Interviewer: The target is bacterial acyl carrier protein, which carries growing acyl chains during fatty acid synthesis. The site is a mostly helical surface, and the binder is a nanobody.

The target sequence is MSRDEILAKVRDILVDQLGVDANAVTLEASFQDDLNADSLDLVELIMELEDQFGVKITDEEAQTLSTVGAAVDFIAARV

The starting nanobody is QVQLVESGGGSVQAGGSLRLSCAASGNISSIYWMGWFRQGPGKEREGVASILPARGRAYYTDSVKGRFTISQDNAKNTIYLQMNSLKPEDTAMYFCAGLEELTTRPFDEELYNYWGRGTQVTVSS

Folding the sequences together gives this model.
């Protein structure tokens, strides 16, 4: 699965879960600062990423995934 | 502190259904996850289903997906486990549990702060 395909799926998840504009979902976007995710949103996001990509993300790893790009890179390394 | 009281256990034939209830009382505003765990004869306790009460979002382990449904009635501070298409392998003591930490690992029993006494479910073939 390419980085572009992963980004497209992550974007779809974020639009669905957070109600953000698809254009706001850039690799540099911060989930909390730019996409207005709260703590509950982040937990649901991480669990959805695990489900859709078949990856495991510990709470410690999740704390390093502050931006869309960090999440895409994390997933790309494991799929 | 939080108290959790399970009810609804019993005996049923394979293919049958049961509905478990877990009533929560006390200082429940600190609870982020509510969940059901089970322990079968000679087995380690395992997760079954968990819910985020603030969002109503439910999660399931693979062994019960499609057969069990966790739900909630926040007015009664109660969660439920509807168990359909029961199998002898579902025989276990079922525990309600509450977790004060917001985590992405709602099936990790080590994290849970509060536990009910359990209710027995027995499924005969």
């Amino acid at each position: 699965m390419s980085r572009d395909e992963i980004l497209a799926k992550v974007r779809d998840i974020l639009v669905d879960q957070l109600g953000v504009d698809a254009n706001a979902v850039t690799l540099e976007a911060s989930f909390q600062d730019d996409l207005n995710a709260d703590s509950l949103d982040l937990v649901e996001l991480i669990m959805e990423l695990e489900d859709q990509f078949g990856v495991k993300i510990t709470d410690e790893e999740a704390q390093t995934l502050s931006t869309v790009g960090a999440a895409v890179d994390f997933i790309a390394a494991r799929v | 502190q939080v108290q959790l009281v399970e009810s609804g256990g019993g005996s049923v034939q394979a293919g049958g259904s049961l509905r478990l209830s877990c009533a929560a009382s006390g200082n429940i505003s600190s609870i982020y996850w509510m969940g059901w765990f089970r322990q079968g004869p000679g087995k380690e306790r395992e997760g079954v289903a968990s819910i985020l009460p603030a969002r109503g979002r439910a999660y399931y382990t693979d062994s019960v997906k499609g057969r069990f449904t966790i739900s909630q009635d926040n007015a009664k501070n109660t969660i439920y486990l509807q168990m359909n298409s029961l199998k002898p392998e579902d025989t276990a003591m079922y525990f309600c549990a509450g977790l004060e930490e917001l985590t992405t690992r709602p099936f990790d029993e080590e994290l849970y702060n509060y536990w009910g006494r359990g209710t027995q479910v027995t499924v005969s073939s």

What does the site offer?

Designer: The target's Leu40, Val43, Ile46 and Met47 form a hydrophobic patch among acidic residues, including Asp41, Glu44 and Asp59. Numbering runs sequentially along each chain, with no antibody scheme. All structures and binding effects here are computed, not measured.

Interviewer: Call the best design so far the template. What do R57S and Y59F do together in CDR2?

Designer: Initially, binder Arg57 forms a salt bridge with target Glu44, and binder Tyr59 rests against target Met47. Predicted affinity is higher, so this becomes the template. Ser57 hydrogen-bonds to Glu44, Phe59 keeps the methionine contact, and binder Thr104 gains a hydrogen bond to the backbone of target Ile57. This trial cannot divide the credit between the replacements.

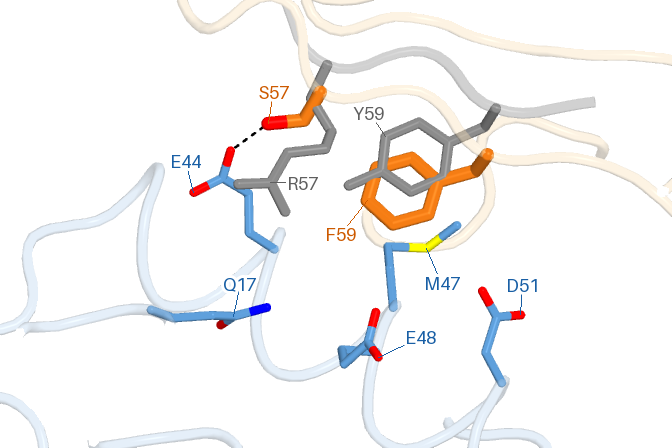
R57S and Y59F near target Glu44 and Met47, with old side chains gray, new ones orange and target residues blue. Only one of the repeated predictions is pictured each time, with dashes for its possible hydrogen bonds; a bond that most other predictions lack is treated as absent in the text.

Interviewer: What about R55Y in the same loop?

Designer: Binder Arg55 makes salt bridges with target Asp38, Asp41 and Glu44, and touches Leu40. The replacement is expected to hurt. Tyrosine still meets Leu40 and Glu44 and hydrogen-bonds to Asp41, but the salt bridges disappear. This acidic cluster probably favors a positive charge.

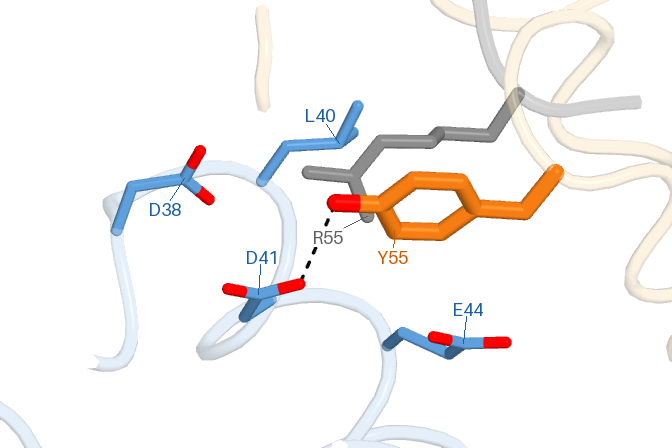
R55Y beside target Asp38, Leu40, Asp41 and Glu44.

Interviewer: How does L102I fare in CDR3?

Designer: Binder Leu102 lies against target Ser39, Leu40 and Val43. Predicted binding is reduced. Isoleucine keeps the hydrophobic partners but loses Ser39, and binder Thr104 loses its bond to target Ile57. Branching closer to the backbone may fit this spot less well.

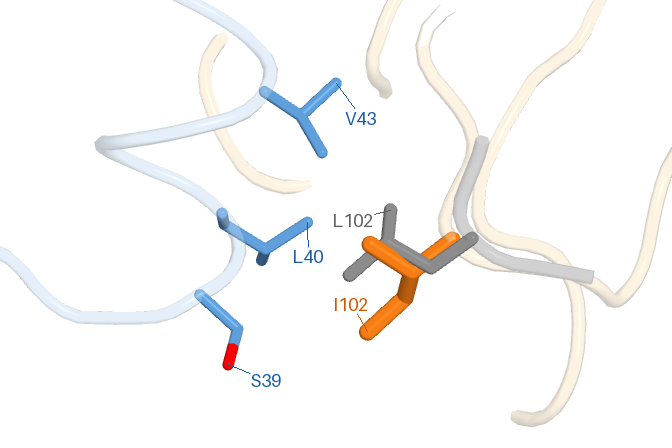
L102I with target Ser39, Leu40 and Val43.

Interviewer: And L52D combined with P106G?

Designer: Binder Leu52 in CDR2 touches target Glu44, while binder Pro106 in CDR3 touches target Met47. Predicted affinity is far lower, and no reliable binding arrangement emerges. Aspartate might repel Glu44, and glycine might loosen CDR3, but their effects cannot be separated.

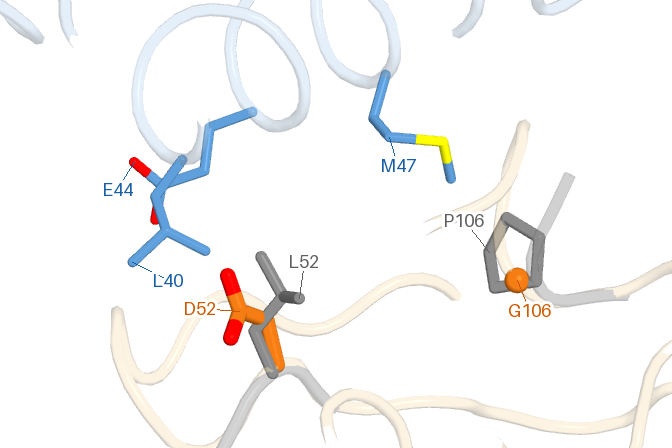
L52D and P106G overlaid on the template's pose, near target Leu40, Glu44 and Met47.

Interviewer: What does L52W do alone?

Designer: It replaces the same binder leucine beside target Glu44. The predicted effect is strongly negative. Again the nanobody cannot be placed with confidence, so crowding by the large ring is only a plausible explanation.

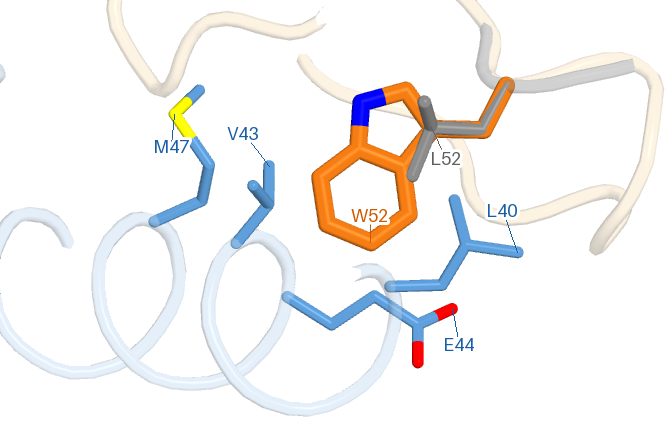
L52W overlaid on the template's pose, with target Leu40, Val43, Glu44 and Met47.

Interviewer: What happens with T104R in CDR3?

Designer: Binder Thr104 touches target Val43 and Ile46, and hydrogen-bonds to Asp59 and the Ile57 backbone. The replacement is expected to reduce affinity. Arginine adds a salt bridge to Asp59 and reaches target Met47 and Thr58, yet binder Leu52 and Arg55 lose their packing against target Glu44. Accommodating the long side chain may disturb CDR2's fit.

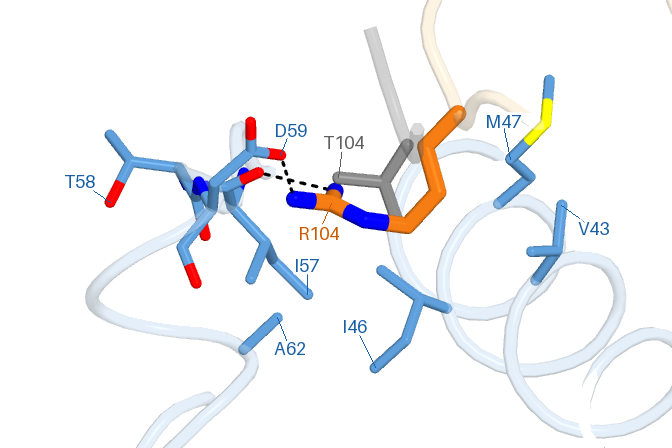
T104R among target Val43, Ile46, Met47, Ile57, Thr58 and Asp59.

Interviewer: And Y32F in CDR1?

Designer: Binder Tyr32 has no consistent contact with the target. Predicted binding is essentially unchanged, and the template keeps tyrosine. Phenylalanine also finds no steady partner, suggesting that the hydroxyl matters little to the interface.

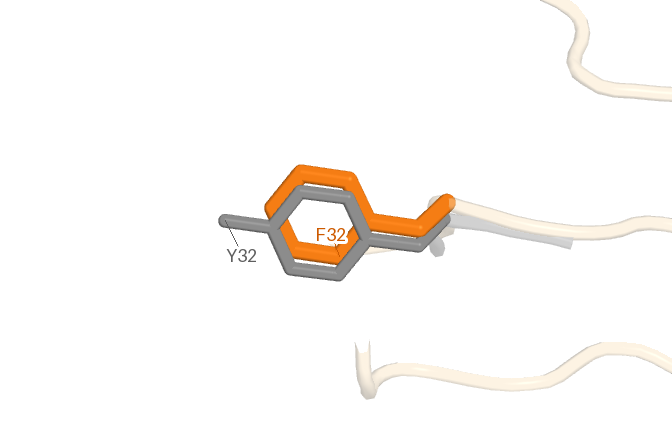
Y32F, with no target residue near enough to draw.

Interviewer: What about S29D together with S57R?

Designer: Binder Ser29 in CDR1 has no regular target partner, while binder Ser57 hydrogen-bonds to target Glu44. The pair's predicted affinity is lower. Asp29 makes no lasting contact, and the restored Arg57 touches Glu44 but forms its salt bridge with target Glu48. Losing serine's hydrogen bond may matter, though this trial alone cannot assign the cause.

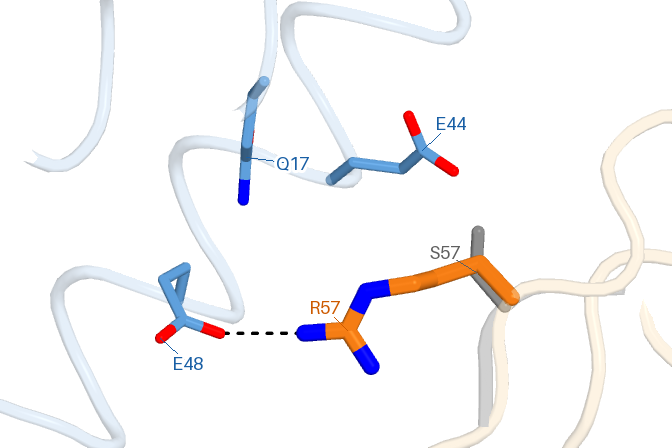
S57R near target Gln17, Glu44 and Glu48.

Interviewer: How does L102F compare with the template?

Designer: The binder's leucine sits against target Ser39, Leu40 and Val43. Replacing it this way is expected to hurt badly. Phenylalanine only grazes target Ser39 and Asp59, giving up the hydrophobic contacts, although binder Tyr32 now reaches Leu40. Together with L102I, this suggests that leucine's shape matters as well as its hydrophobicity.

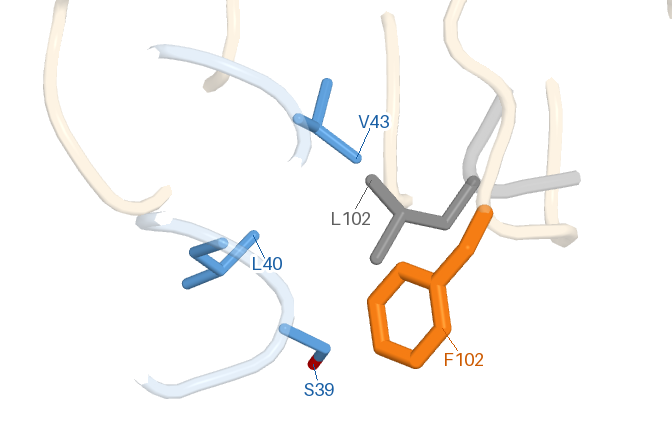
L102F beside target Ser39, Leu40 and Val43.

Interviewer: What does W33L do in CDR1?

Designer: In the template, binder Trp33 covers target Val43 and Met47. Predicted binding is greatly reduced, with no dependable model of the complex. Leucine is probably too small to replace the broad ring over that patch.

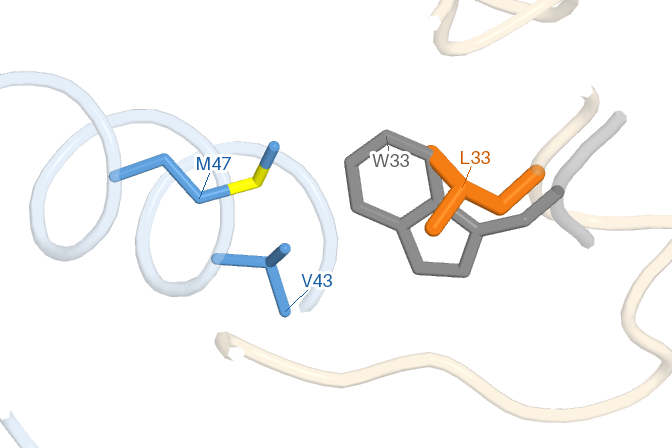
W33L with target Val43 and Met47.

Interviewer: And T104I?

Designer: Binder Thr104 combines contacts to target Val43 and Ile46 with hydrogen bonds to Ile57 and Asp59. Predicted affinity is about the same, so threonine stays. Isoleucine keeps the bond from its own backbone to Asp59 and spreads onto target Met47 and Thr58. Broader packing may offset the lost side-chain hydrogen bonds. A salt bridge from binder framework Lys65 to target Asp51 also disappears.

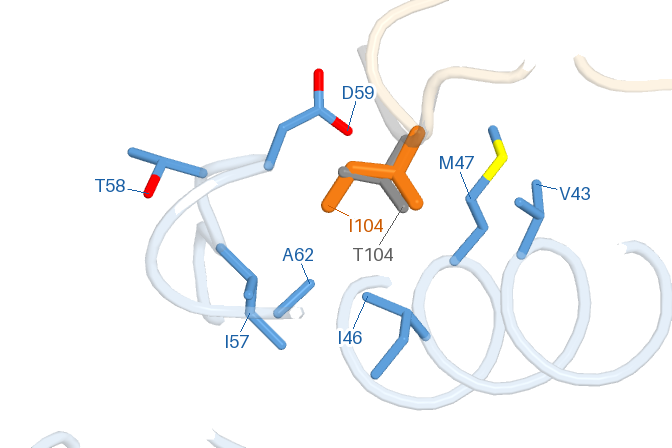
T104I among target Val43, Ile46, Met47, Ile57, Thr58 and Asp59.

Interviewer: What follows from F59E?

Designer: Binder Phe59 leans on target Met47. The predicted effect is large and negative. Glutamate still reaches Met47, as binder Thr104 now does, but Thr104 loses its bond to target Ile57 and binder Leu52 leaves target Glu44. A carboxylate probably suits neither the methionine nor its acidic surroundings.

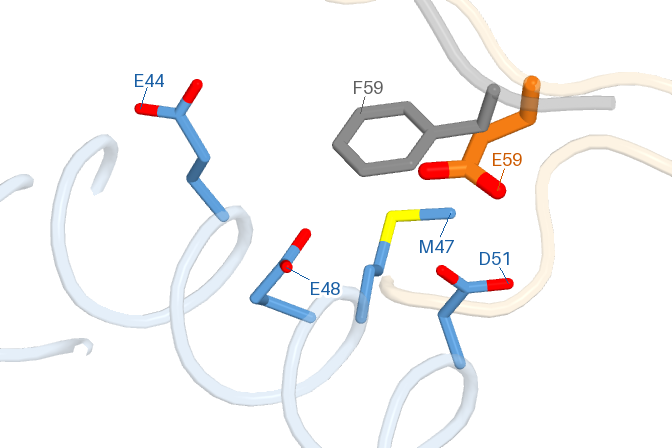
F59E near target Glu44, Met47, Glu48 and Asp51.

Interviewer: How about R55K?

Designer: Binder Arg55 pairs with target Asp38, Asp41 and Glu44 and contacts Leu40. Lysine is expected to enhance affinity, and it joins the template. It keeps the Leu40 contact and the bridges to Asp41 and Glu44, while losing Asp38. Given the tyrosine result, positive charge seems important. The contacts don't explain lysine's advantage, though its slimmer tip may fit more easily.

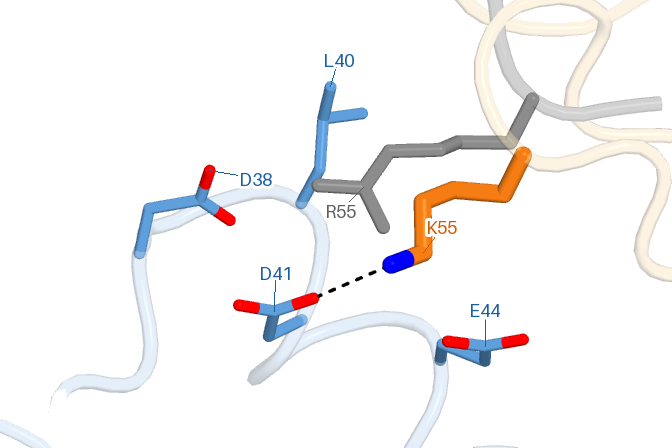
R55K beside target Asp38, Leu40, Asp41 and Glu44.

Interviewer: What does R105W do in CDR3?

Designer: Binder Arg105 forms a salt bridge with target Glu50. With tryptophan, predicted affinity is lower. The ring contacts target Thr58 instead. The cost could come from the lost bridge or from the ring's bulk, and this trial cannot distinguish them.

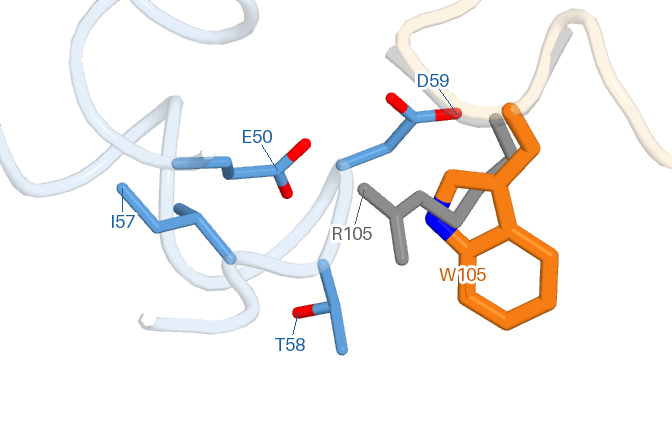
R105W near target Glu50, Ile57, Thr58 and Asp59.

Interviewer: And S29D by itself?

Designer: Binder Ser29 makes no steady target contact. The predicted effect is roughly neutral, and serine stays. Aspartate does not engage the target either. That points to S57R as the likely cost in the earlier pair, although the template has since gained Lys55.

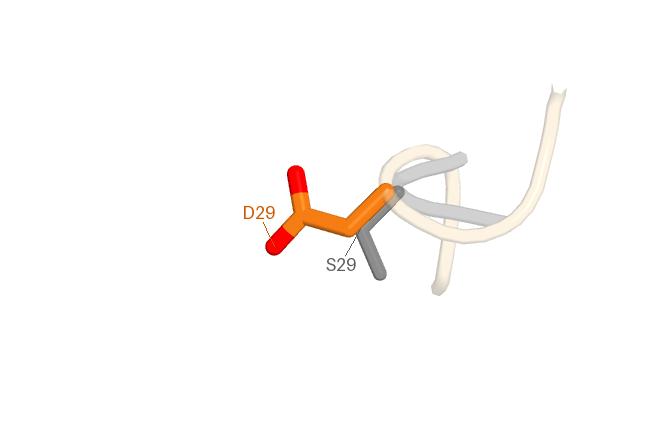
S29D, with no target residue close enough to show.

Interviewer: What happens with P106Y?

Designer: Binder Pro106 nestles against target Met47. This replacement is expected to reduce affinity sharply. Tyrosine still touches Met47, but binder Trp33 and Thr104 both lose target Val43, with Thr104 picking up Met47. Since the glycine-containing pair also fares poorly, proline's compact, rigid ring may help seat the neighboring side chains.

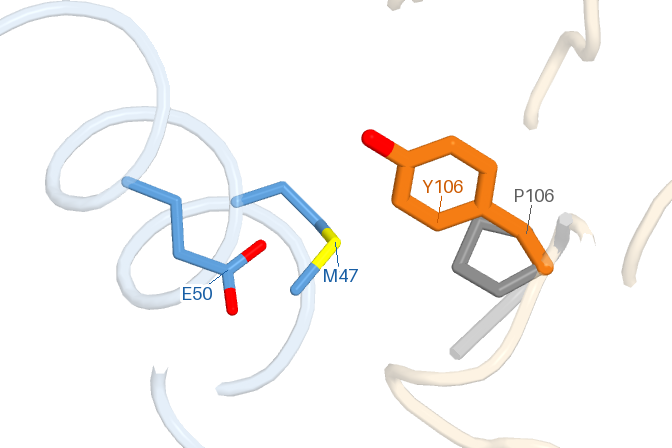
P106Y beside target Met47 and Glu50.

Interviewer: And R105G?

Designer: Binder Arg105 again starts out paired with target Glu50. Predicted binding is improved, and the replacement is carried forward. Glycine only brushes target Asp59, so direct contacts don't explain the gain. The salt bridge appears dispensable, which makes bulk the likelier problem with tryptophan. Glycine may let the loop settle with less strain.

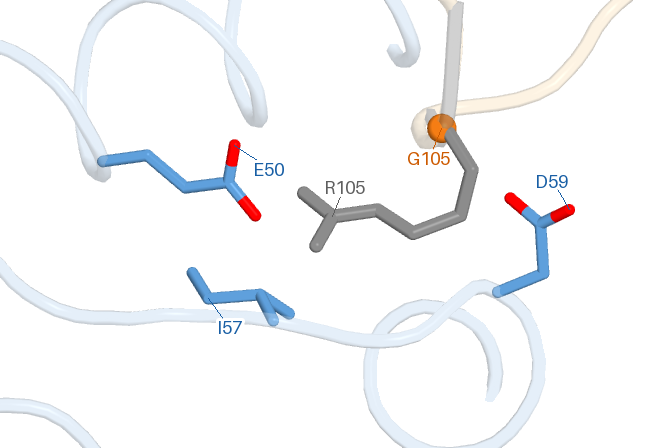
R105G near target Glu50, Ile57 and Asp59.

Interviewer: Which design comes out best overall?

Designer: The one carrying R55K, R57S, Y59F and R105G. Its predicted affinity is far higher than the starting nanobody's, and its interface is modelled with confidence.

Its sequence is QVQLVESGGGSVQAGGSLRLSCAASGNISSIYWMGWFRQGPGKEREGVASILPAKGSAFYTDSVKGRFTISQDNAKNTIYLQMNSLKPEDTAMYFCAGLEELTTGPFDEELYNYWGRGTQVTVSS

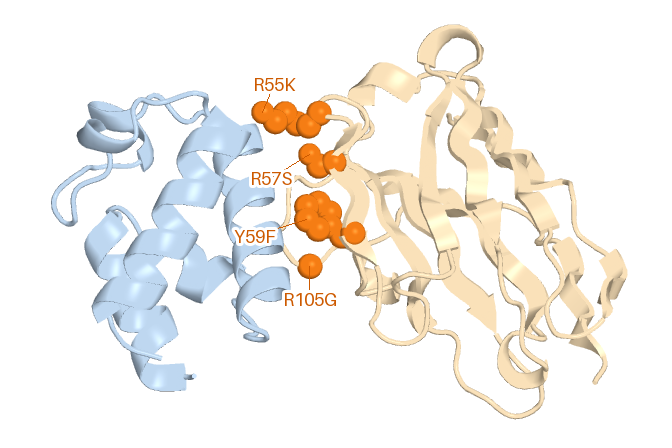
The whole final complex, with the target pale blue, the binder pale orange and side chains that differ from the start as orange spheres.

Interviewer: What does this target want from a binder?

Designer: The predictions favor closely fitted nonpolar side chains over target Leu40, Val43 and Met47. On the binder, that means a broad ring at Trp33, leucines at 52 and 102, an aromatic Phe59 and a compact Pro106.

Around that patch, they favor binder Lys55 pairing with target Asp41 and Glu44, and a small, polar Ser57 bonding to that same glutamate. Binder Thr103 and Thr104 hydrogen-bond to target Asp59, though isoleucine serves about equally at 104, and glycine is preferred at binder position 105.

They disfavor resizing or reshaping the binder's core side chains at 33, 52, 102 and 106, removing the charge at 55, or placing an acid at 59 and possibly 52. Nor does the acidic surface reward every added positive charge: arginine at binder position 57, 104 or 105 forms a modelled salt bridge, yet designs with smaller, neutral residues there have higher predicted affinity.